The target, a TubC N-terminal docking domain-containing protein from Pseudomonadaceae: MAAIDYLKQLGLRAQRKGSRVYVSPKARITDDVRRYVKSHRLELLAELSANDGIARKMHWQITLSGKTLCTMIGEPMTHTEALEAARFRWPDAEVQ

The starting antibody Fv: VH: QVQLVQSGAEVKKPGSSVKVSCKASGYTSTGPNIHWVRQAPGQGLEWIGVILIRFGMTAYNQKFKGRATITADKSTSTAYMELSSLRSEDTAVYYCAREGRTDYDYYRYFEVWGQGTLVTVSS VL: QIQLTQSPSSLSASVGDRVTITCSASSSVSSIYWYQQKPGKAPKAWIYKTSNLVSGVPSRFSGSGSGTDYTLTISSLQPEDFATYYCQQDDEVPATFGGGTKVEIK

Modelled complex:
Amino acid sequence: MAAIDYLKQLGLRAQRKGSRVYVSPKARITDDVRRYVKSHRLELLAELSANDGIARKMHWQITLSGKTLCTMIGEPMTHTEALEAARFRWPDAEVQ
Amino acid sequence: QVQLVQSGAEVKKPGSSVKVSCKASGYTSTGPNIHWVRQAPGQGLEWIGVILIRFGMTAYNQKFKGRATITADKSTSTAYMELSSLRSEDTAVYYCAREGRTDYDYYRYFEVWGQGTLVTVSS
Amino acid sequence: QIQLTQSPSSLSASVGDRVTITCSASSSVSSIYWYQQKPGKAPKAWIYKTSNLVSGVPSRFSGSGSGTDYTLTISSLQPEDFATYYCQQDDEVPATFGGGTKVEIK
């Protein structure tokens, strides 16, 4: 059973913002829920990433000045995350 | 200052794999970019790839894509390069190198080099 | 990928001689980097962005060039300059190096 299903069974919703898991409604958050979220944080982050409808890729084509520079490979990430990483090395880079 | 210390020499058989480590010592820098370069005996330098340790992202020379795997452990400031399906022409000294720490225009060169790791592939 | 051709592949010169090493790129690059390597040692960064000496590099070394043609010059060769010199580009991936120029002291 996925970690998110436990929360859903308790009438809770979860959202990912960056590296944090946010649970609602607050009125239903018990100490058991807080402990569960803390102990399953990485699992919840992975599940929420897969379930949030945002496309993720492991391979990103890096372009610089309109020309393909290379393909970078990493863990699955969003366009915004990949762009930040590429621009750390190539400030004017775009990613596809 | 920063030093890059590599693992020791290795003798390997064709078809096997080798994994070379590169540990940064001195000041700890979060997210250095580490390159891997090799040099066959009596020959020039060949770039293998780079890892952006902060992001866990890699890029490879297409020549080595599929055989080379570059990884890192952020907690120990250590990068690794694994080369699989070894052949005799893979016999070389393998270097890790760190980019410079100046502005974006300056850090594109290999400022600090490891001592090198000799990998010998013979039957 | 960008191919760098160094010339000469080796040379022998006397102490005090002016030595010039060339690096020719297969297509235009924005700058060239130079490395010195002594036998049994890792390369050392020597000149960055065509003409800037790395800290500790003697002032007898200089770099110049643009487009496809670059040079490293030693104005007065010293015994400690015995080494192989490599040029490198970082305009494209993969980064590529020249074949090297071995400098021997006569």

HC and LC mark the antibody's heavy and light chains, and numbering is sequential along each chain. Every structure and binding effect here is a prediction from modelled interfaces, with nothing measured.

The target site includes a strand running from L69 to I73, a helix bearing E84, A85, F88 and R89, and nearby loop residues M77 and W90. The antibody's CDR-H2 loop spans strand and helix, while CDR-H3 and CDR-L3 converge on target R89.

## Mutant 1: LC E92D

LC E92D shortens a CDR-L3 glutamate that grazes target K67 and L69. With this edit, predicted affinity climbs, and it is carried forward. The aspartate only brushes target L69, and elsewhere HC M57 loses contact with target A85. These small shifts don't explain the gain.

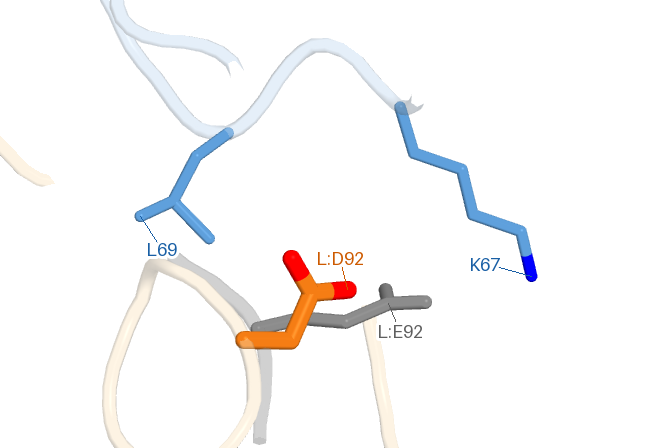
LC E92D beside target K67 and L69, with the old side chain gray, the new one orange and target residues blue. Here and below, any dashes link polar atoms that lie close in one sampled model; the discussion ignores those that don't recur across predictions.

## Mutant 2: HC Y106T

HC Y106T removes a CDR-H3 ring that rests against target P91. The resulting binder is predicted to be about as tight as the best design so far. Threonine makes no lasting target contact, suggesting that the ring contributes little. The tyrosine stays.

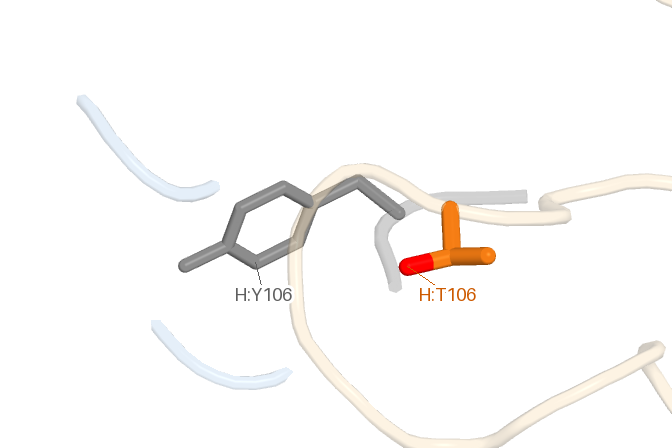
HC Y106T, with the old binder overlaid on the new pose.

## Mutant 3: LC V93E

LC V93E puts a charge where a CDR-L3 valine nestles against target L69, C70 and W90. The edit is a large loss for predicted binding and is dropped. No reliable bound structure emerges, but this greasy patch probably cannot repay the cost of stripping water from a carboxylate.

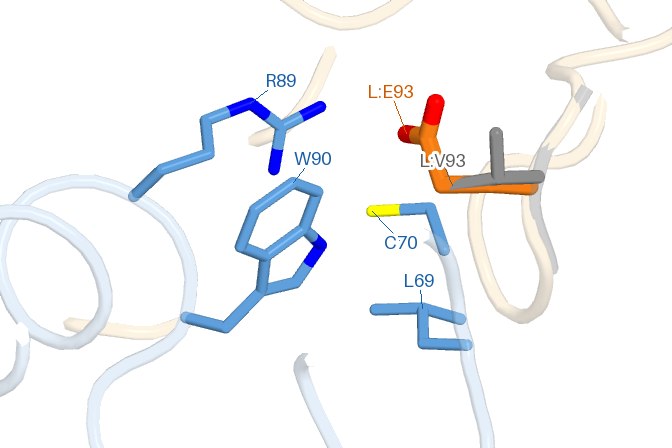
LC V93E overlaid on the earlier pose, with target L69, C70, R89 and W90.

## Mutant 4: HC L52A

HC L52A trims a CDR-H2 leucine lying against target M72 and R89. Compared with the best design so far, the computed outcome is a large loss, so leucine stays. The mutant's placement is uncertain, though alanine is likely too short to fill the space between strand and helix.

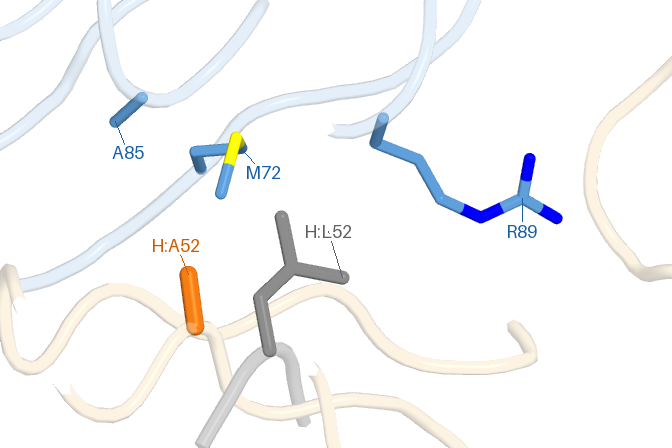
HC L52A with target M72, A85 and R89.

## Mutant 5: HC A59Q

HC A59Q enlarges a CDR-H2 alanine that touches target M72. Where this edit is made, predicted affinity falls steeply, and alanine is retained. The new contacts can't be trusted, but a long, polar side chain may not fit so close to the strand.

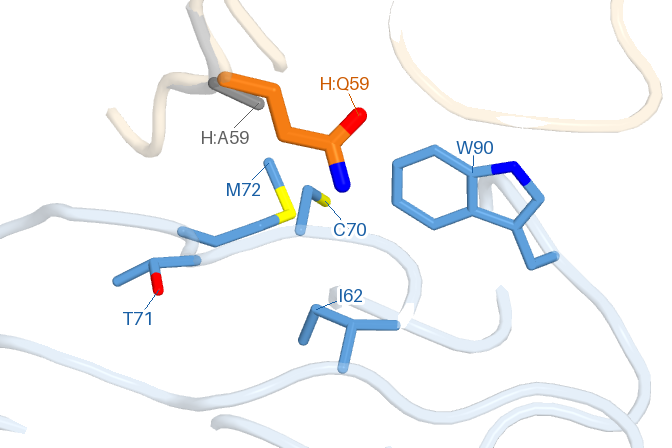
HC A59Q overlaid on the earlier pose, with target C70, T71, M72 and W90.

## Mutant 6: HC E99D

HC E99D shortens a CDR-H3 glutamate that lies along target R89 and forms a salt bridge with it. The result is a looser predicted binder than the best design so far, and it is set aside. Aspartate keeps the salt bridge but loses the packing, so reach seems to matter even when charge is unchanged.

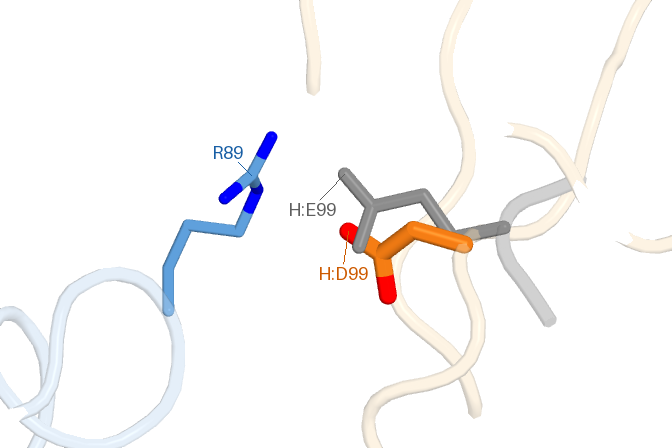
HC E99D with target R89.

## Mutant 7: HC F55A, E99D and Y106W

HC F55A removes a CDR-H2 ring from target E84, A85 and F88. Alongside it, HC E99D shortens the partner of target R89, and HC Y106W enlarges the ring beside target P91. The trio is a large loss for modelled binding and is discarded.

There is no dependable structure to inspect. HC E99D is already unfavorable alone, and uncovering the helix may add to the cost, but each edit's share is unknown.

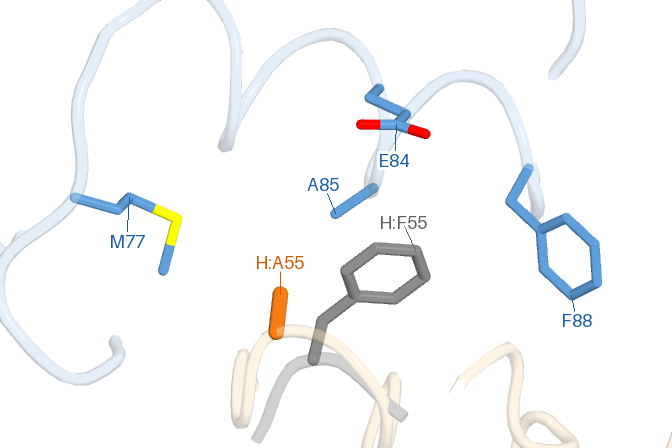
HC F55A with target M77, E84, A85 and F88.

## Mutant 8: HC I34T, HC Y106T and LC V93G

HC I34T changes a CDR-H1 residue with no consistent target contact, HC Y106T takes the ring off target P91, and LC V93G deletes the side chain touching target L69, C70 and W90. Against the best design so far, the predicted outcome is a heavy loss, and none is kept.

The binding geometry is unresolved. Since HC Y106T is neutral alone, the emptied hydrophobic patch is a natural suspect, although HC I34T could also disturb the antibody's fold.

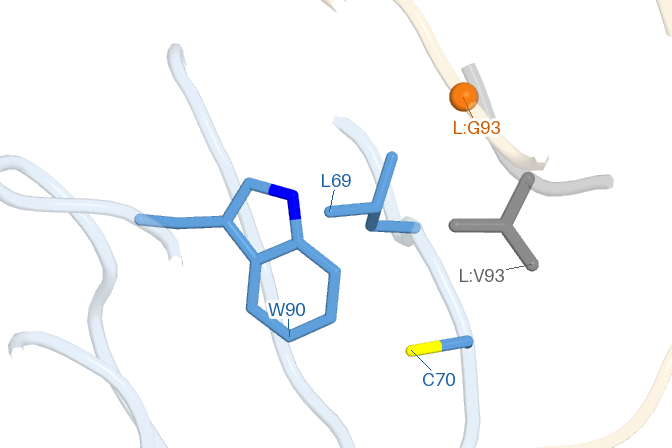
LC V93G overlaid on the earlier pose, with target L69, C70 and W90.

## Mutant 9: HC L52E, F55K and R101I

HC L52E replaces the leucine on target M72 and R89, HC F55K replaces the ring on the target helix, and HC R101I changes a CDR-H3 residue without a regular target partner. With these edits, expected affinity plunges, and all are dropped.

The antibody finds no convincing position. Putting charges at two hydrophobic contacts is a plausible cause, though no edit is isolated.

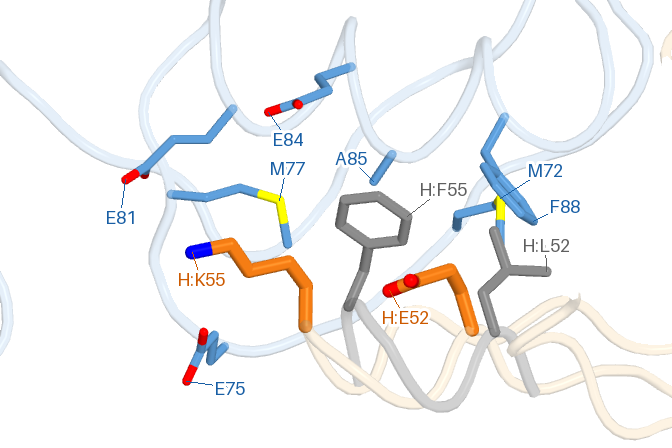
HC F55K and L52E with target M72, E84, A85 and F88.

## Mutant 10: HC M57F

HC M57F swaps a flexible CDR-H2 methionine, touching target M72 and M77, for a rigid ring. This binder is predicted to be looser than the best design so far and is not kept. Yet phenylalanine touches more of the target: W60, M72, I73, M77, A85 and A86. The ring may crowd the pocket, a reminder that extra contacts need not mean a better fit.

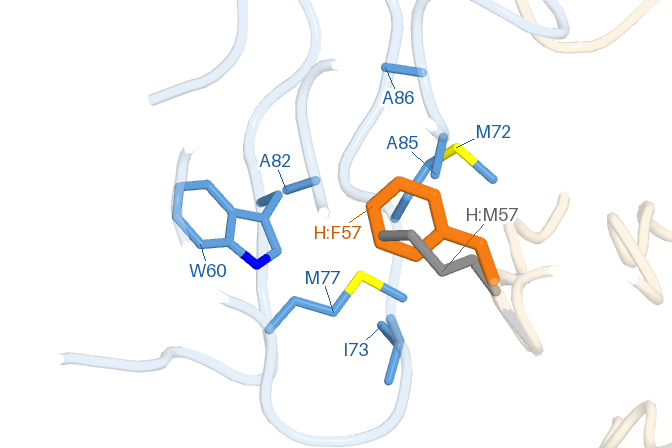
HC M57F with target W60, M72, I73, M77, A85 and A86.

## Mutant 11: HC F55T, M57E and T58Y

HC F55T takes the ring off the target helix, and HC M57E brings a charge to target M72 and M77. HC T58Y replaces a threonine hydrogen-bonded to the backbone of target I73. Together they are a large loss for predicted binding and are left behind.

No trustworthy complex results. Lost hydrophobic packing at HC 55 and 57 could be responsible, but the bulky tyrosine can't be ruled out.

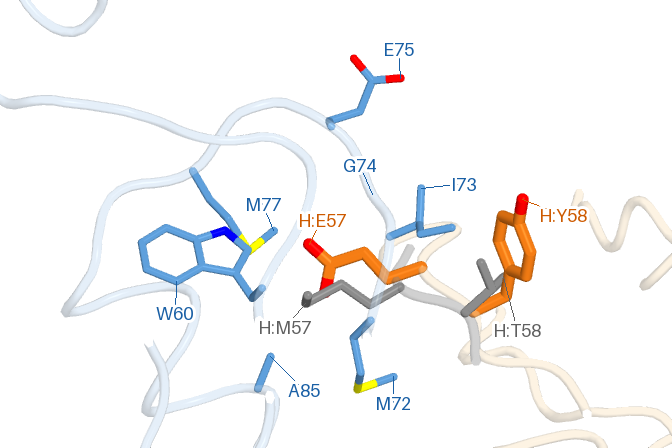
HC M57E and T58Y overlaid on the earlier pose, with target M72, I73 and M77.

## Mutant 12: HC R54K, HC T58K and LC A95L

In CDR-H2, HC R54K replaces an arginine salt-bridged to target E84, and HC T58K replaces the threonine bonded to target I73. LC A95L enlarges a CDR-L3 alanine with no persistent target contact. Relative to the best design so far, the computed outcome is a gain, and all three edits carry forward.

HC K54 gives up the salt bridge and skims target F88. HC K58 keeps the backbone-to-backbone hydrogen bond with target I73 but loses threonine's side-chain bond. LC L95 just reaches target R89. Leucine may fill spare room, but the contacts don't clearly explain the gain, and no single edit can take credit.

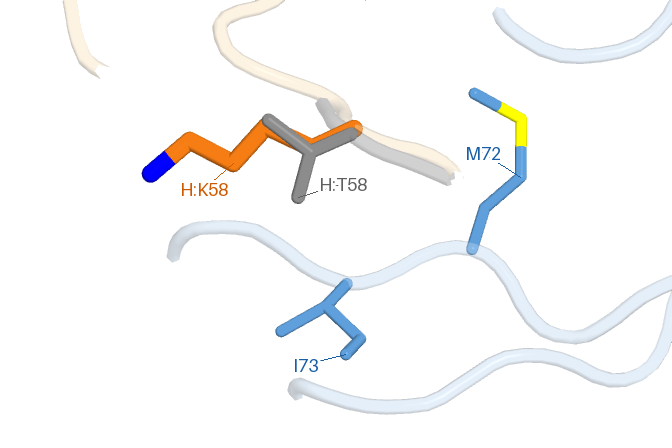
HC T58K with target M72 and I73.

## Mutant 13: HC K58M

HC K58M removes the charge from the residue whose backbone pairs with target I73. Predicted affinity is roughly preserved, and lysine stays. The pairing survives, although HC R108 loses a hydrogen bond to the backbone of target F88. HC 58 appears to work mainly through its backbone.

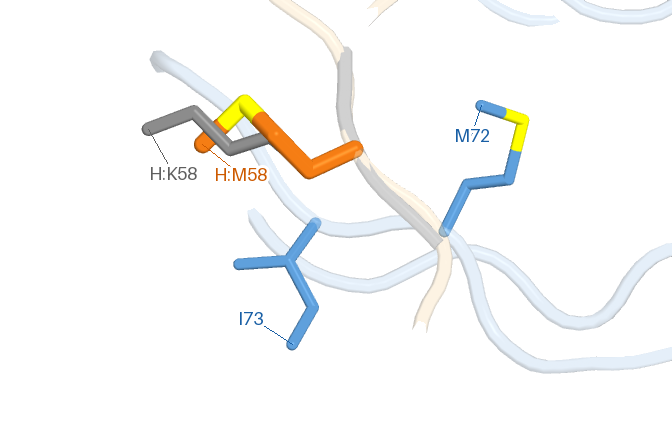
HC K58M with target M72 and I73.

## Mutant 14: HC M57V

HC M57V puts a short, branched side chain where methionine meets target M72 and M77. The resulting binder is predicted to be tighter than the best design so far, and takes its place.

Valine keeps both contacts and adds target A85. Meanwhile, HC N33 eases off target F88, and HC L52 and A59 off target M72. Taken with the phenylalanine result, this suggests that the pocket prefers a compact hydrophobic group.

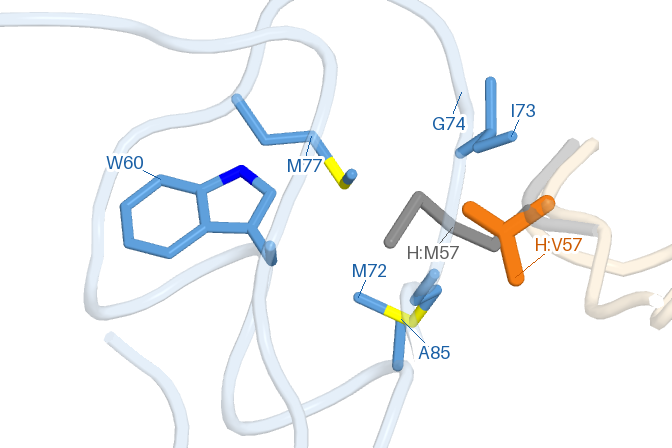
HC M57V with target M72, M77 and A85.

## Mutant 15: HC N33I

HC N33I replaces a CDR-H1 asparagine that now only grazes target F88 and R89. The edit is about neutral for predicted binding and is not adopted. Isoleucine sits against both residues, and HC L52 gains contact with target F88. The added packing brings no clear benefit, for reasons the contacts don't reveal.

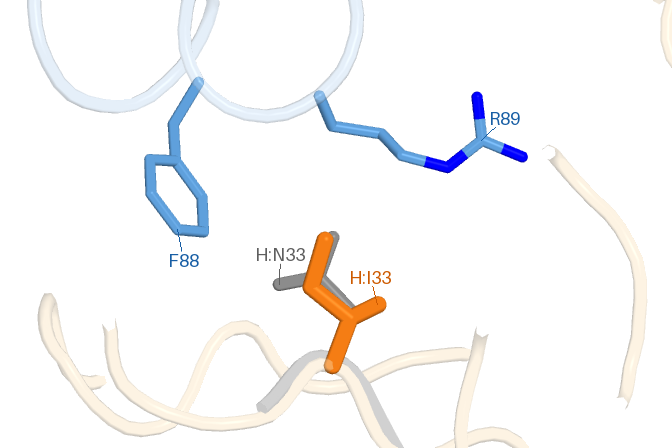
HC N33I with target F88 and R89, the old binder overlaid on the new pose.

## What this target wants

The best design overall carries HC R54K, M57V and T58K with LC E92D and A95L, and is predicted to bind far better than the start.

Its sequence: VH: QVQLVQSGAEVKKPGSSVKVSCKASGYTSTGPNIHWVRQAPGQGLEWIGVILIKFGVKAYNQKFKGRATITADKSTSTAYMELSSLRSEDTAVYYCAREGRTDYDYYRYFEVWGQGTLVTVSS VL: QIQLTQSPSSLSASVGDRVTITCSASSSVSSIYWYQQKPGKAPKAWIYKTSNLVSGVPSRFSGSGSGTDYTLTISSLQPEDFATYYCQQDDDVPLTFGGGTKVEIK

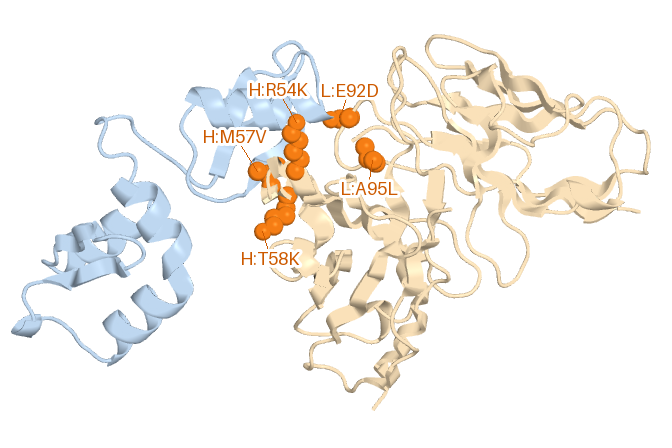
The final complex, with the target pale blue, the binder pale orange and side chains that differ from the start as orange spheres.

The predictions favor well-sized hydrophobic side chains: valine at LC 93 against target L69, C70 and W90, leucine at HC 52 against target R89, and valine at HC 57 among target M72, M77 and A85. HC F55 covers the helix and looks worth keeping, though it is only edited in combinations.

They also favor keeping the polar anchors. Target R89 forms salt bridges with LC D90 and HC E99, where glutamate outperforms aspartate. Target I73 rests against HC Y60 and pairs with the backbone of HC 58, where lysine and methionine serve about equally. HC 33 and 106 each tolerate the single edit tried.

The models argue against a negative charge at LC 93, a cut to alanine at HC 52, an aromatic ring at HC 57 and a long, polar replacement for the small HC A59.